A phenylalanine on one of the target's strands lay at the heart of the site, where both helices of a 72-residue minibinder met it. The target was an ABM domain-containing protein from Alphaproteobacteria. All structures and binding changes described here came from a model's predictions for each variant, and none was measured.

Target sequence: MQGNGLTFEELNDGFVVAINIEARPGEEDAVGAILAGLVAPTMAEPGVKLFRPYRSPKNPGHFFLIELYRDETAWGAHQETEHFKTAIAELVPRASRRERVPFVPYTSA

Starting binder sequence: SIEELEKMIEETEEKMIPIYAAILVLELARGNPAAQKAIDQLVEMNMDLWHYLNYLRKKLAEEKGEPYEPPR

A model of the two together, with the target as the first chain:
């Protein structure tokens, strides 16, 4: 199994955040650099299983992130890190839209 | 109408959730070319739906006589 060391059990037992971002015109590459710079420090956090940004080649100001945390507390801890706070302070003025959709995976009963 | 726009927004949001779930599962197989291609296509579908969703939200705000406040 490849990827970031994920297993099926980890996908079924976690806290997922899907994030959509639209960069302001002219800020596309800056937003991309901010998101790319978050990957390594976020993946080093305890409780982070996956942190993956994507950039649309069709619309290069559109970004999508899929994130998997051990639980909602781990997502809360991520938001308190200095790398998150620094990145958000730089990102928000450069984004026209940013929407976070937290959810848990559904498991078979 | 306001009710119609609210319904369309809900339907669009509901379409996006399975796409997020599918991308997450396919990440287990990242590196396989077919899985990567599927992820890329699903990401583009999600971005198209999100653009449409934002258009609907703008129309809803207009219909309510409210300023449109994009998500931050």
């Amino acid at each position: 199994m490849q990827g970031n060391g994920l297993t099926f059990e980890e996908l079924n037992d976690g806290f997922v955040v899907a994030i959509n971002i639209e960069a302001r015109p002219g800020e596309e590459d800056a937003v991309g650099a901010i998101l790319a710079g978050l990957v390594a420090p976020t993946m080093a956090e305890p409780g982070v299983k996956l942190f993956r940004p994507y950039r649309s080649p069709k619309n290069p100001g559109h970004f999508f992130l899929i994130e998997l945390y051990r639980d909602e507390t781990a997502w809360g801890a991520h938001q308190e890190t200095e790398h998150f706070k620094t990145a958000i302070a730089e990102l928000v003025p450069r984004a026209s839209r940013r929407e976070r959709v937290p959810f848990v995976p559904y498991t078979s009963a | 109408s306001i009710e119609e726009l609210e319904k369309m927004i809900e339907e669009t949001e509901e379409k996006m959730i399975p796409i997020y779930a599918a991308i997450l599962v396919l990440e287990l197989a990242r590196g396989n070319p077919a899985a990567q291609k599927a992820i890329d296509q699903l990401v583009e579908m999600n971005m198209d739906l999100w653009h449409y969703l934002n258009y609907l939200r703008k129309k809803l705000a207009e219909e309510k006589g409210e300023p449109y406040e994009p998500p931050r």

That phenylalanine, F64, shared several binder contacts with target Y54. Binder helix 1 covered a largely nonpolar patch that included target L11, V16, A18 and F103, while helix 2 extended over a more polar one that included N20, S56, R97 and E99. Each mutant was made from the best design so far, called the parent sequence, and compared with it.

## Mutant 1: W50Y/N54Q

Both substitutions fell in helix 2. Binder W50 had rested against target N20, I21, E22, R97 and E99 and hydrogen-bonded to E99, and binder N54 had touched target R97. Predicted affinity was greatly diminished versus the parent sequence. The model could not place the mutant reliably, and this pair alone did not show which substitution was responsible.

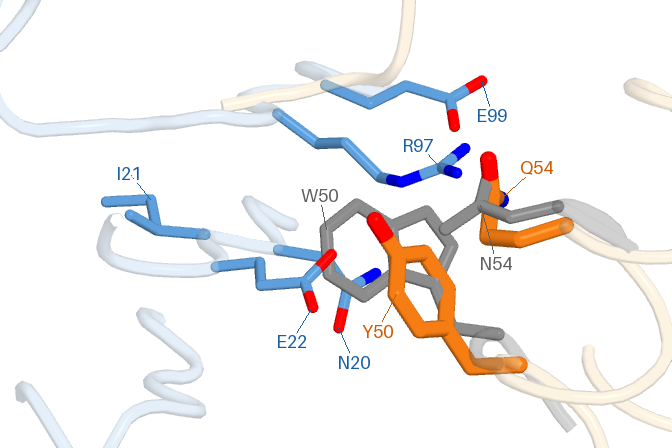
W50Y/N54Q overlaid on the parent pose, with old side chains in gray, new ones in orange, and target N20, I21, E22, R97 and E99 in blue. Only one of the repeated predictions is pictured each time, with dashes for its possible hydrogen bonds; some don't hold up in repeat predictions, and the text doesn't count them.

## Mutant 2: W50T

W50T put a small, branched side chain in place of the indole that spanned target N20 to E22, R97 and E99. Per the model, it probably lowered affinity by a wide margin. No dependable complex emerged. Threonine was presumably too short to cover both target strands or reach E99.

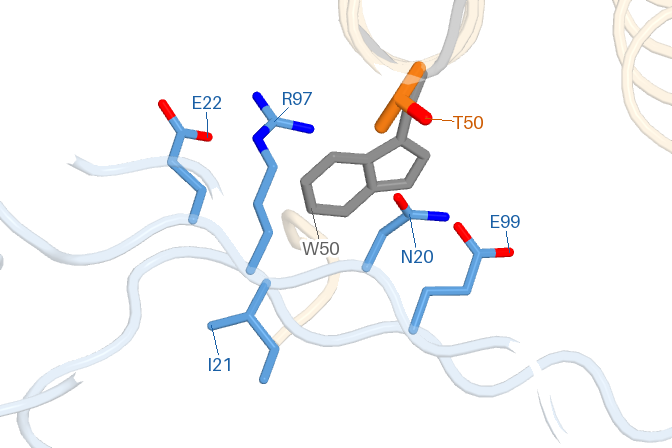
W50T overlaid on the parent pose, beside target N20, I21, E22, R97 and E99.

## Mutant 3: W50Y

W50Y alone exchanged the same indole, and its hydrogen bond to target E99, for a phenol ring. When it was tried, modelled binding dropped steeply. The binding mode was again uncertain, so W50Y was enough to cause a large loss without N54Q. With both tyrosine and threonine disfavored, the site appeared to need tryptophan's breadth or the placement of its ring NH.

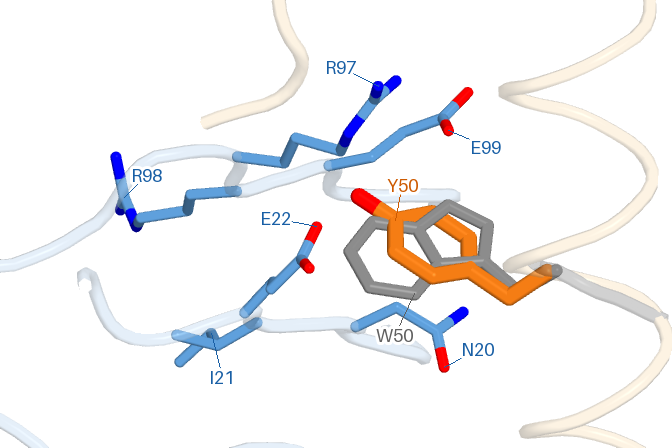
W50Y overlaid on the parent pose, among target N20 to E22 and R97 to E99.

## Mutant 4: R57M

Binder R57, in helix 2, had formed a salt bridge with target E99, and R57M replaced it with a long, neutral side chain. This variant was predicted to bind the target far worse. Its position on the target was unresolved. The likely cause was the loss of the positive charge paired with E99.

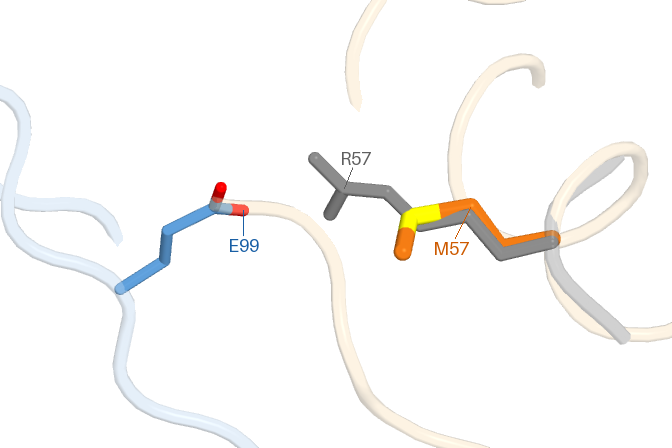
R57M overlaid on the parent pose, next to target E99.

## Mutant 5: A21M

A21M lengthened a helix 1 residue that had made no consistent contact with the target. Computed affinity improved over the parent sequence, and the substitution was carried forward. M21 lay against target F103, suggesting that its flexible, nonpolar chain covered aromatic surface beyond alanine's reach.

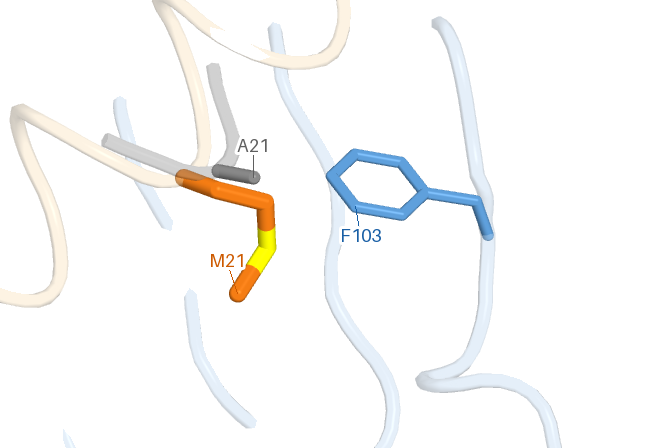
A21M shown with target F103.

## Mutant 6: Y20W/D40Y

Binder Y20, in helix 1, had contacted target A18, F64, V101 and F103 and hydrogen-bonded to target N20. Binder D40, in helix 2, had no regular partner. According to the model, Y20W/D40Y probably boosted affinity, and both substitutions entered the parent sequence.

W20 kept the nonpolar contacts without the hydrogen bond, Y40 leaned on target Y54, and binder E44 stopped packing against target S56. Greater aromatic coverage plausibly outweighed the losses, although neither substitution could be credited separately.

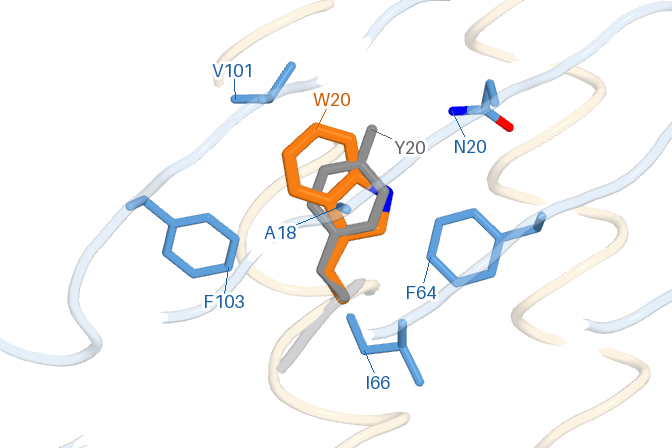
Y20W shown with target A18, N20, F64, I66, V101 and F103.

## Mutant 7: I17F

I17F placed a ring at a helix 1 position that had touched target F103. With this change, binding held roughly steady in the model, and I17 was kept. F17 reached target V101 as well as F103, but the added contact brought no evident benefit.

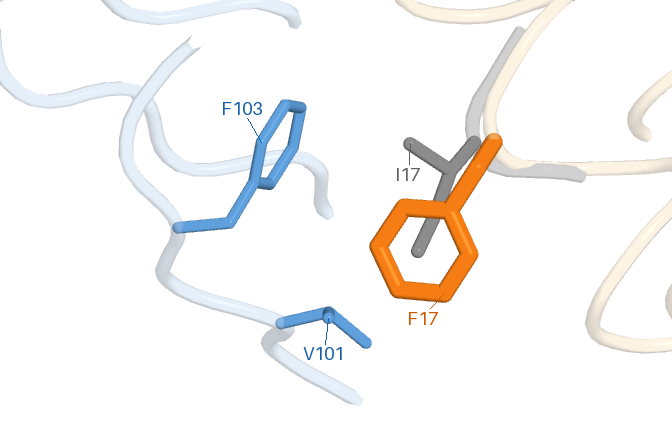
I17F beside target V101 and F103.

## Mutant 8: N46V/M47F

In helix 2, binder N46 had hydrogen-bonded to target N20 and touched F64, while binder M47 had nestled among target S56, H62, F63 and F64. The N46V/M47F variant was expected to bind worse.

V46 still touched F64 but could not form the hydrogen bond, and F47 added target R55 to the methionine's contacts. Elsewhere, binder I17 parted from target F103, binder W50 lost its packing against E99, and binder H51 lost a hydrogen bond to H62. Either the missing amide or the bulkier ring may have unsettled the fit.

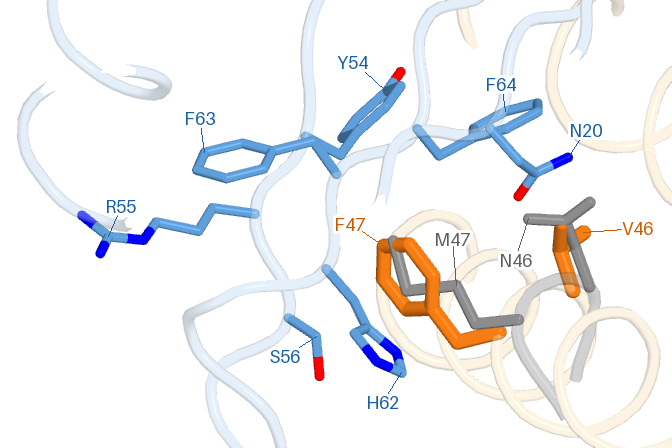
N46V/M47F with target N20, Y54 to S56 and H62 to F64.

## Mutant 9: Y40W

Y40W enlarged the helix 2 ring that had rested on target Y54. Predicted affinity stayed near that of the parent sequence, which kept Y40. W40 contacted target R55 and P57 instead, apparently trading one patch of surface for another of similar value.

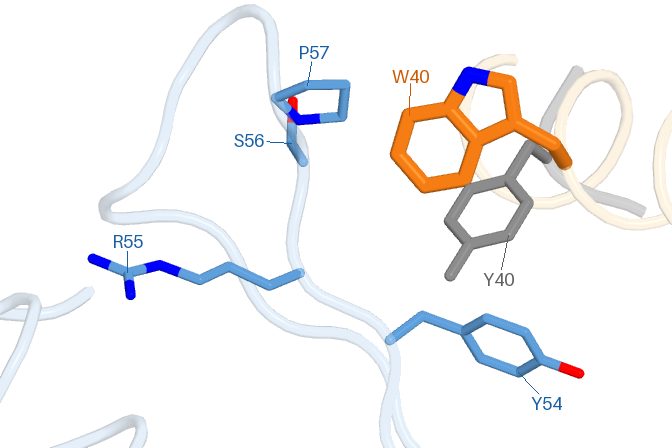
Y40W near target Y54, R55, S56 and P57.

## Mutant 10: M47D

M47D introduced a short acid where the helix 2 methionine had met target S56, H62, F63 and F64. Per the model, it probably lowered affinity.

D47 hydrogen-bonded to S56 and H62 but no longer reached either phenylalanine. Binder D48 gained a salt bridge with target K58, whereas binder I17 and V43 lost contact with F103 and F64, respectively, and binder E44 lost its hydrogen bond to S56. The new polar interactions seemed not to repay the lost packing and the cost of removing water from a carboxylate.

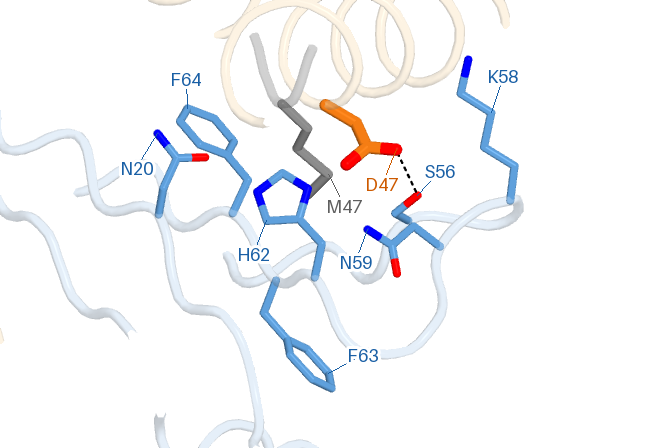
M47D with target S56, K58, H62, F63, F64 and nearby residues.

## Mutant 11: I23Q

Binder I23, in helix 1, had sat against target Y54 and F64. When I23Q was tried, computed binding fell sharply. The model gave no trustworthy arrangement of the two chains. A polar amide was probably a poor match for the two aromatic rings that isoleucine had covered.

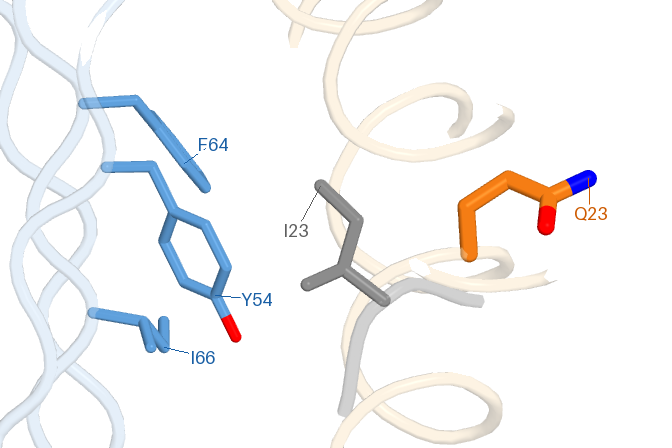
I23Q shown with target Y54, F64 and I66.

## Mutant 12: H51D

H51D replaced a helix 2 histidine that had touched and hydrogen-bonded to target H62. The variant was predicted to bind the target better, and it became the parent sequence. D51 formed a salt bridge with target R97, and binder R30 gained a contact with target N4. Pairing with the arginine was likely worth more than the interaction between the two histidines.

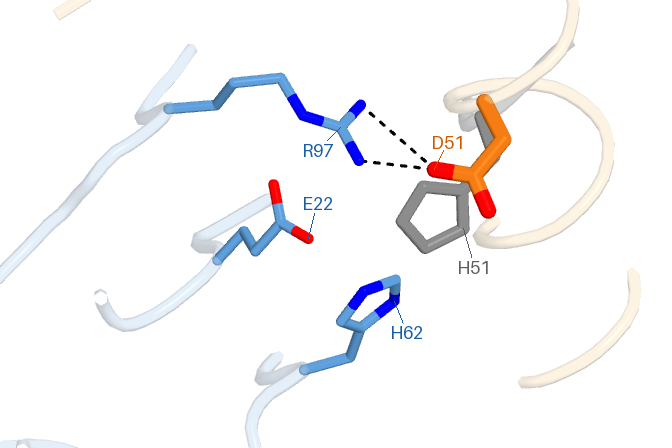
H51D among target E22, H62 and R97.

## Mutant 13: E44K

E44K reversed the charge of a helix 2 residue that had hydrogen-bonded to target S56 and lain against K58. Modelled affinity was diminished versus the parent sequence. K44 found no lasting partner, and binder R30 shifted from target N4 to R52. The lost hydrogen bond and repulsion from K58 may both have contributed.

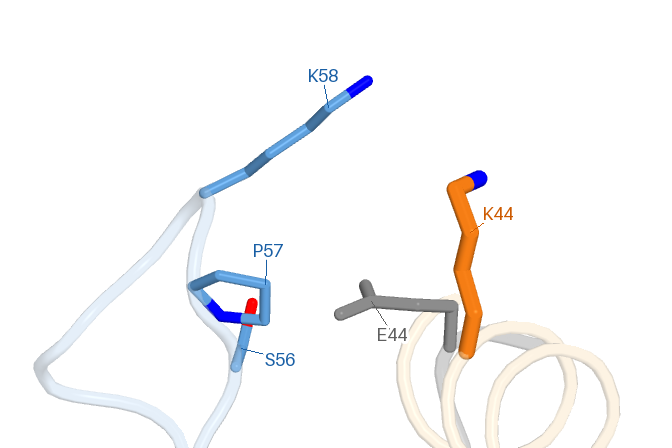
E44K beside target S56, P57 and K58.

## Mutant 14: E27D

Binder E27, in helix 1, had touched target L50, formed a salt bridge with R52 and hydrogen-bonded to Y54. In the model, shortening it by E27D probably made little difference to affinity, and E27 stayed. D27 preserved these interactions and added a hydrogen bond to target N4, while binder R30 gained contact with R52. Either acid seemed able to serve here.

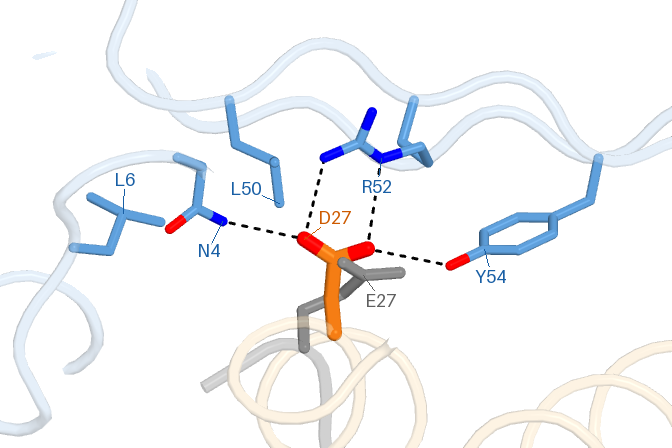
E27D with target N4, L6, L50, R52 and Y54.

## Mutant 15: I39Y

I39Y put a large ring at a helix 2 position that had contacted target Y54. On this substitution, predicted binding dropped heavily. The binder could not be positioned with confidence, leaving no contacts to explain the loss. Crowding around Y54 was one possibility.

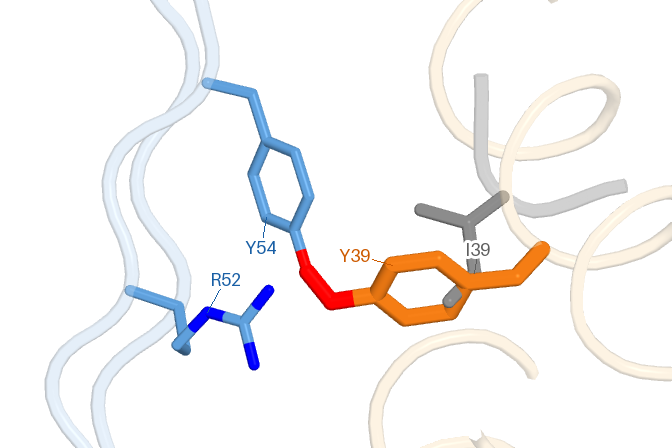
I39Y near target R52 and Y54.

## Mutant 16: E27K

E27K placed a base where the helix 1 glutamate had engaged target L50, R52 and Y54. This variant was computed to bind far worse, and no reliable bound structure was obtained. Lysine would have replaced the attraction to R52 with repulsion. Since aspartate had been tolerated, negative charge appeared to matter more than length.

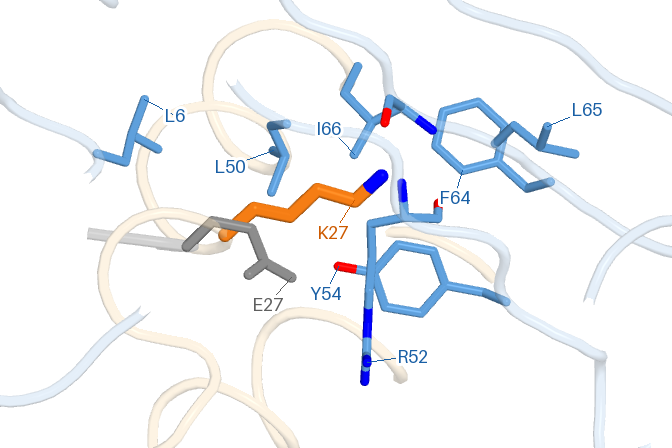
E27K overlaid on the parent pose, with target L50, R52, Y54 and surrounding residues.

## Mutant 17: W20Q

W20Q removed the helix 1 indole that had covered target A18, F64, V101 and F103. Expected affinity was reduced relative to the parent sequence.

Q20 still touched A18 and F64 and hydrogen-bonded to the backbone of V101, but no longer packed against V101 or F103. Binder M21 also lost F103, and binder M47 moved from target S56 to N20. Tyrosine and tryptophan had both spanned this patch, suggesting that aromatic area counted for more than a hydrogen bond.

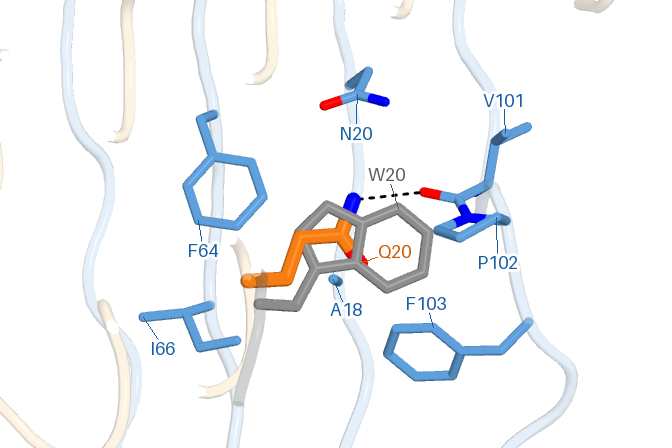
W20Q with target A18, N20, F64, I66 and V101 to F103.

## The resulting design

Mutant 12 was the best design overall. It carried Y20W/A21M/D40Y/H51D and was predicted to bind far better than the starting binder, with a confidently modelled interface.

Final binder sequence: SIEELEKMIEETEEKMIPIWMAILVLELARGNPAAQKAIYQLVEMNMDLWDYLNYLRKKLAEEKGEPYEPPR

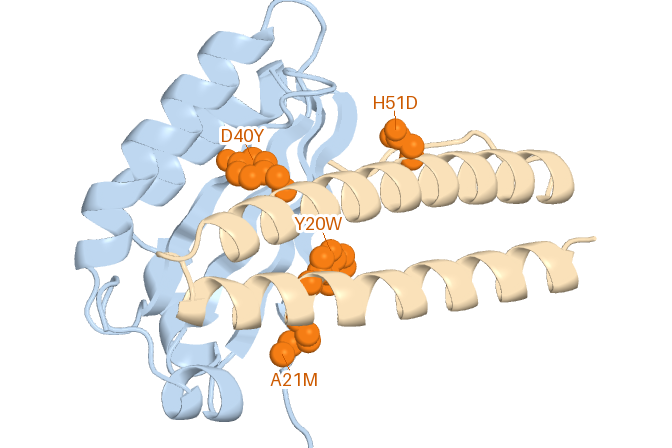
The whole final complex, with the target in pale blue, the binder in pale orange and the Y20W/A21M/D40Y/H51D side chains as orange spheres.

## What the predictions favored

Over the target's nonpolar surface, the predictions favored a large aromatic at binder position 20, methionine at 21 against F103, and isoleucine at 23 and 39 against Y54. Methionine suited position 47, beside target F63 and F64, and either tyrosine or tryptophan served at 40. Binder L24 and L28 covered the region around target L11, and the binder's tail formed backbone hydrogen bonds with target R98, but these positions were not varied.

Over the polar surface, they favored tryptophan at binder position 50 and complementary charges: arginine at 57 for target E99, aspartate at 51 for R97, either acid at 27 for R52, and glutamate at 44 near S56 and K58.

The changes most to avoid, judging by predicted binding, were shrinking binder W50, neutralizing R57, making I23 polar, enlarging I39 to tyrosine and reversing the charge of E27. Less severe predicted losses came with glutamine at 20, lysine at 44, aspartate at 47 and the N46V/M47F pair. New hydrogen bonds did not appear to compensate for giving up nonpolar contact with the target's phenylalanines.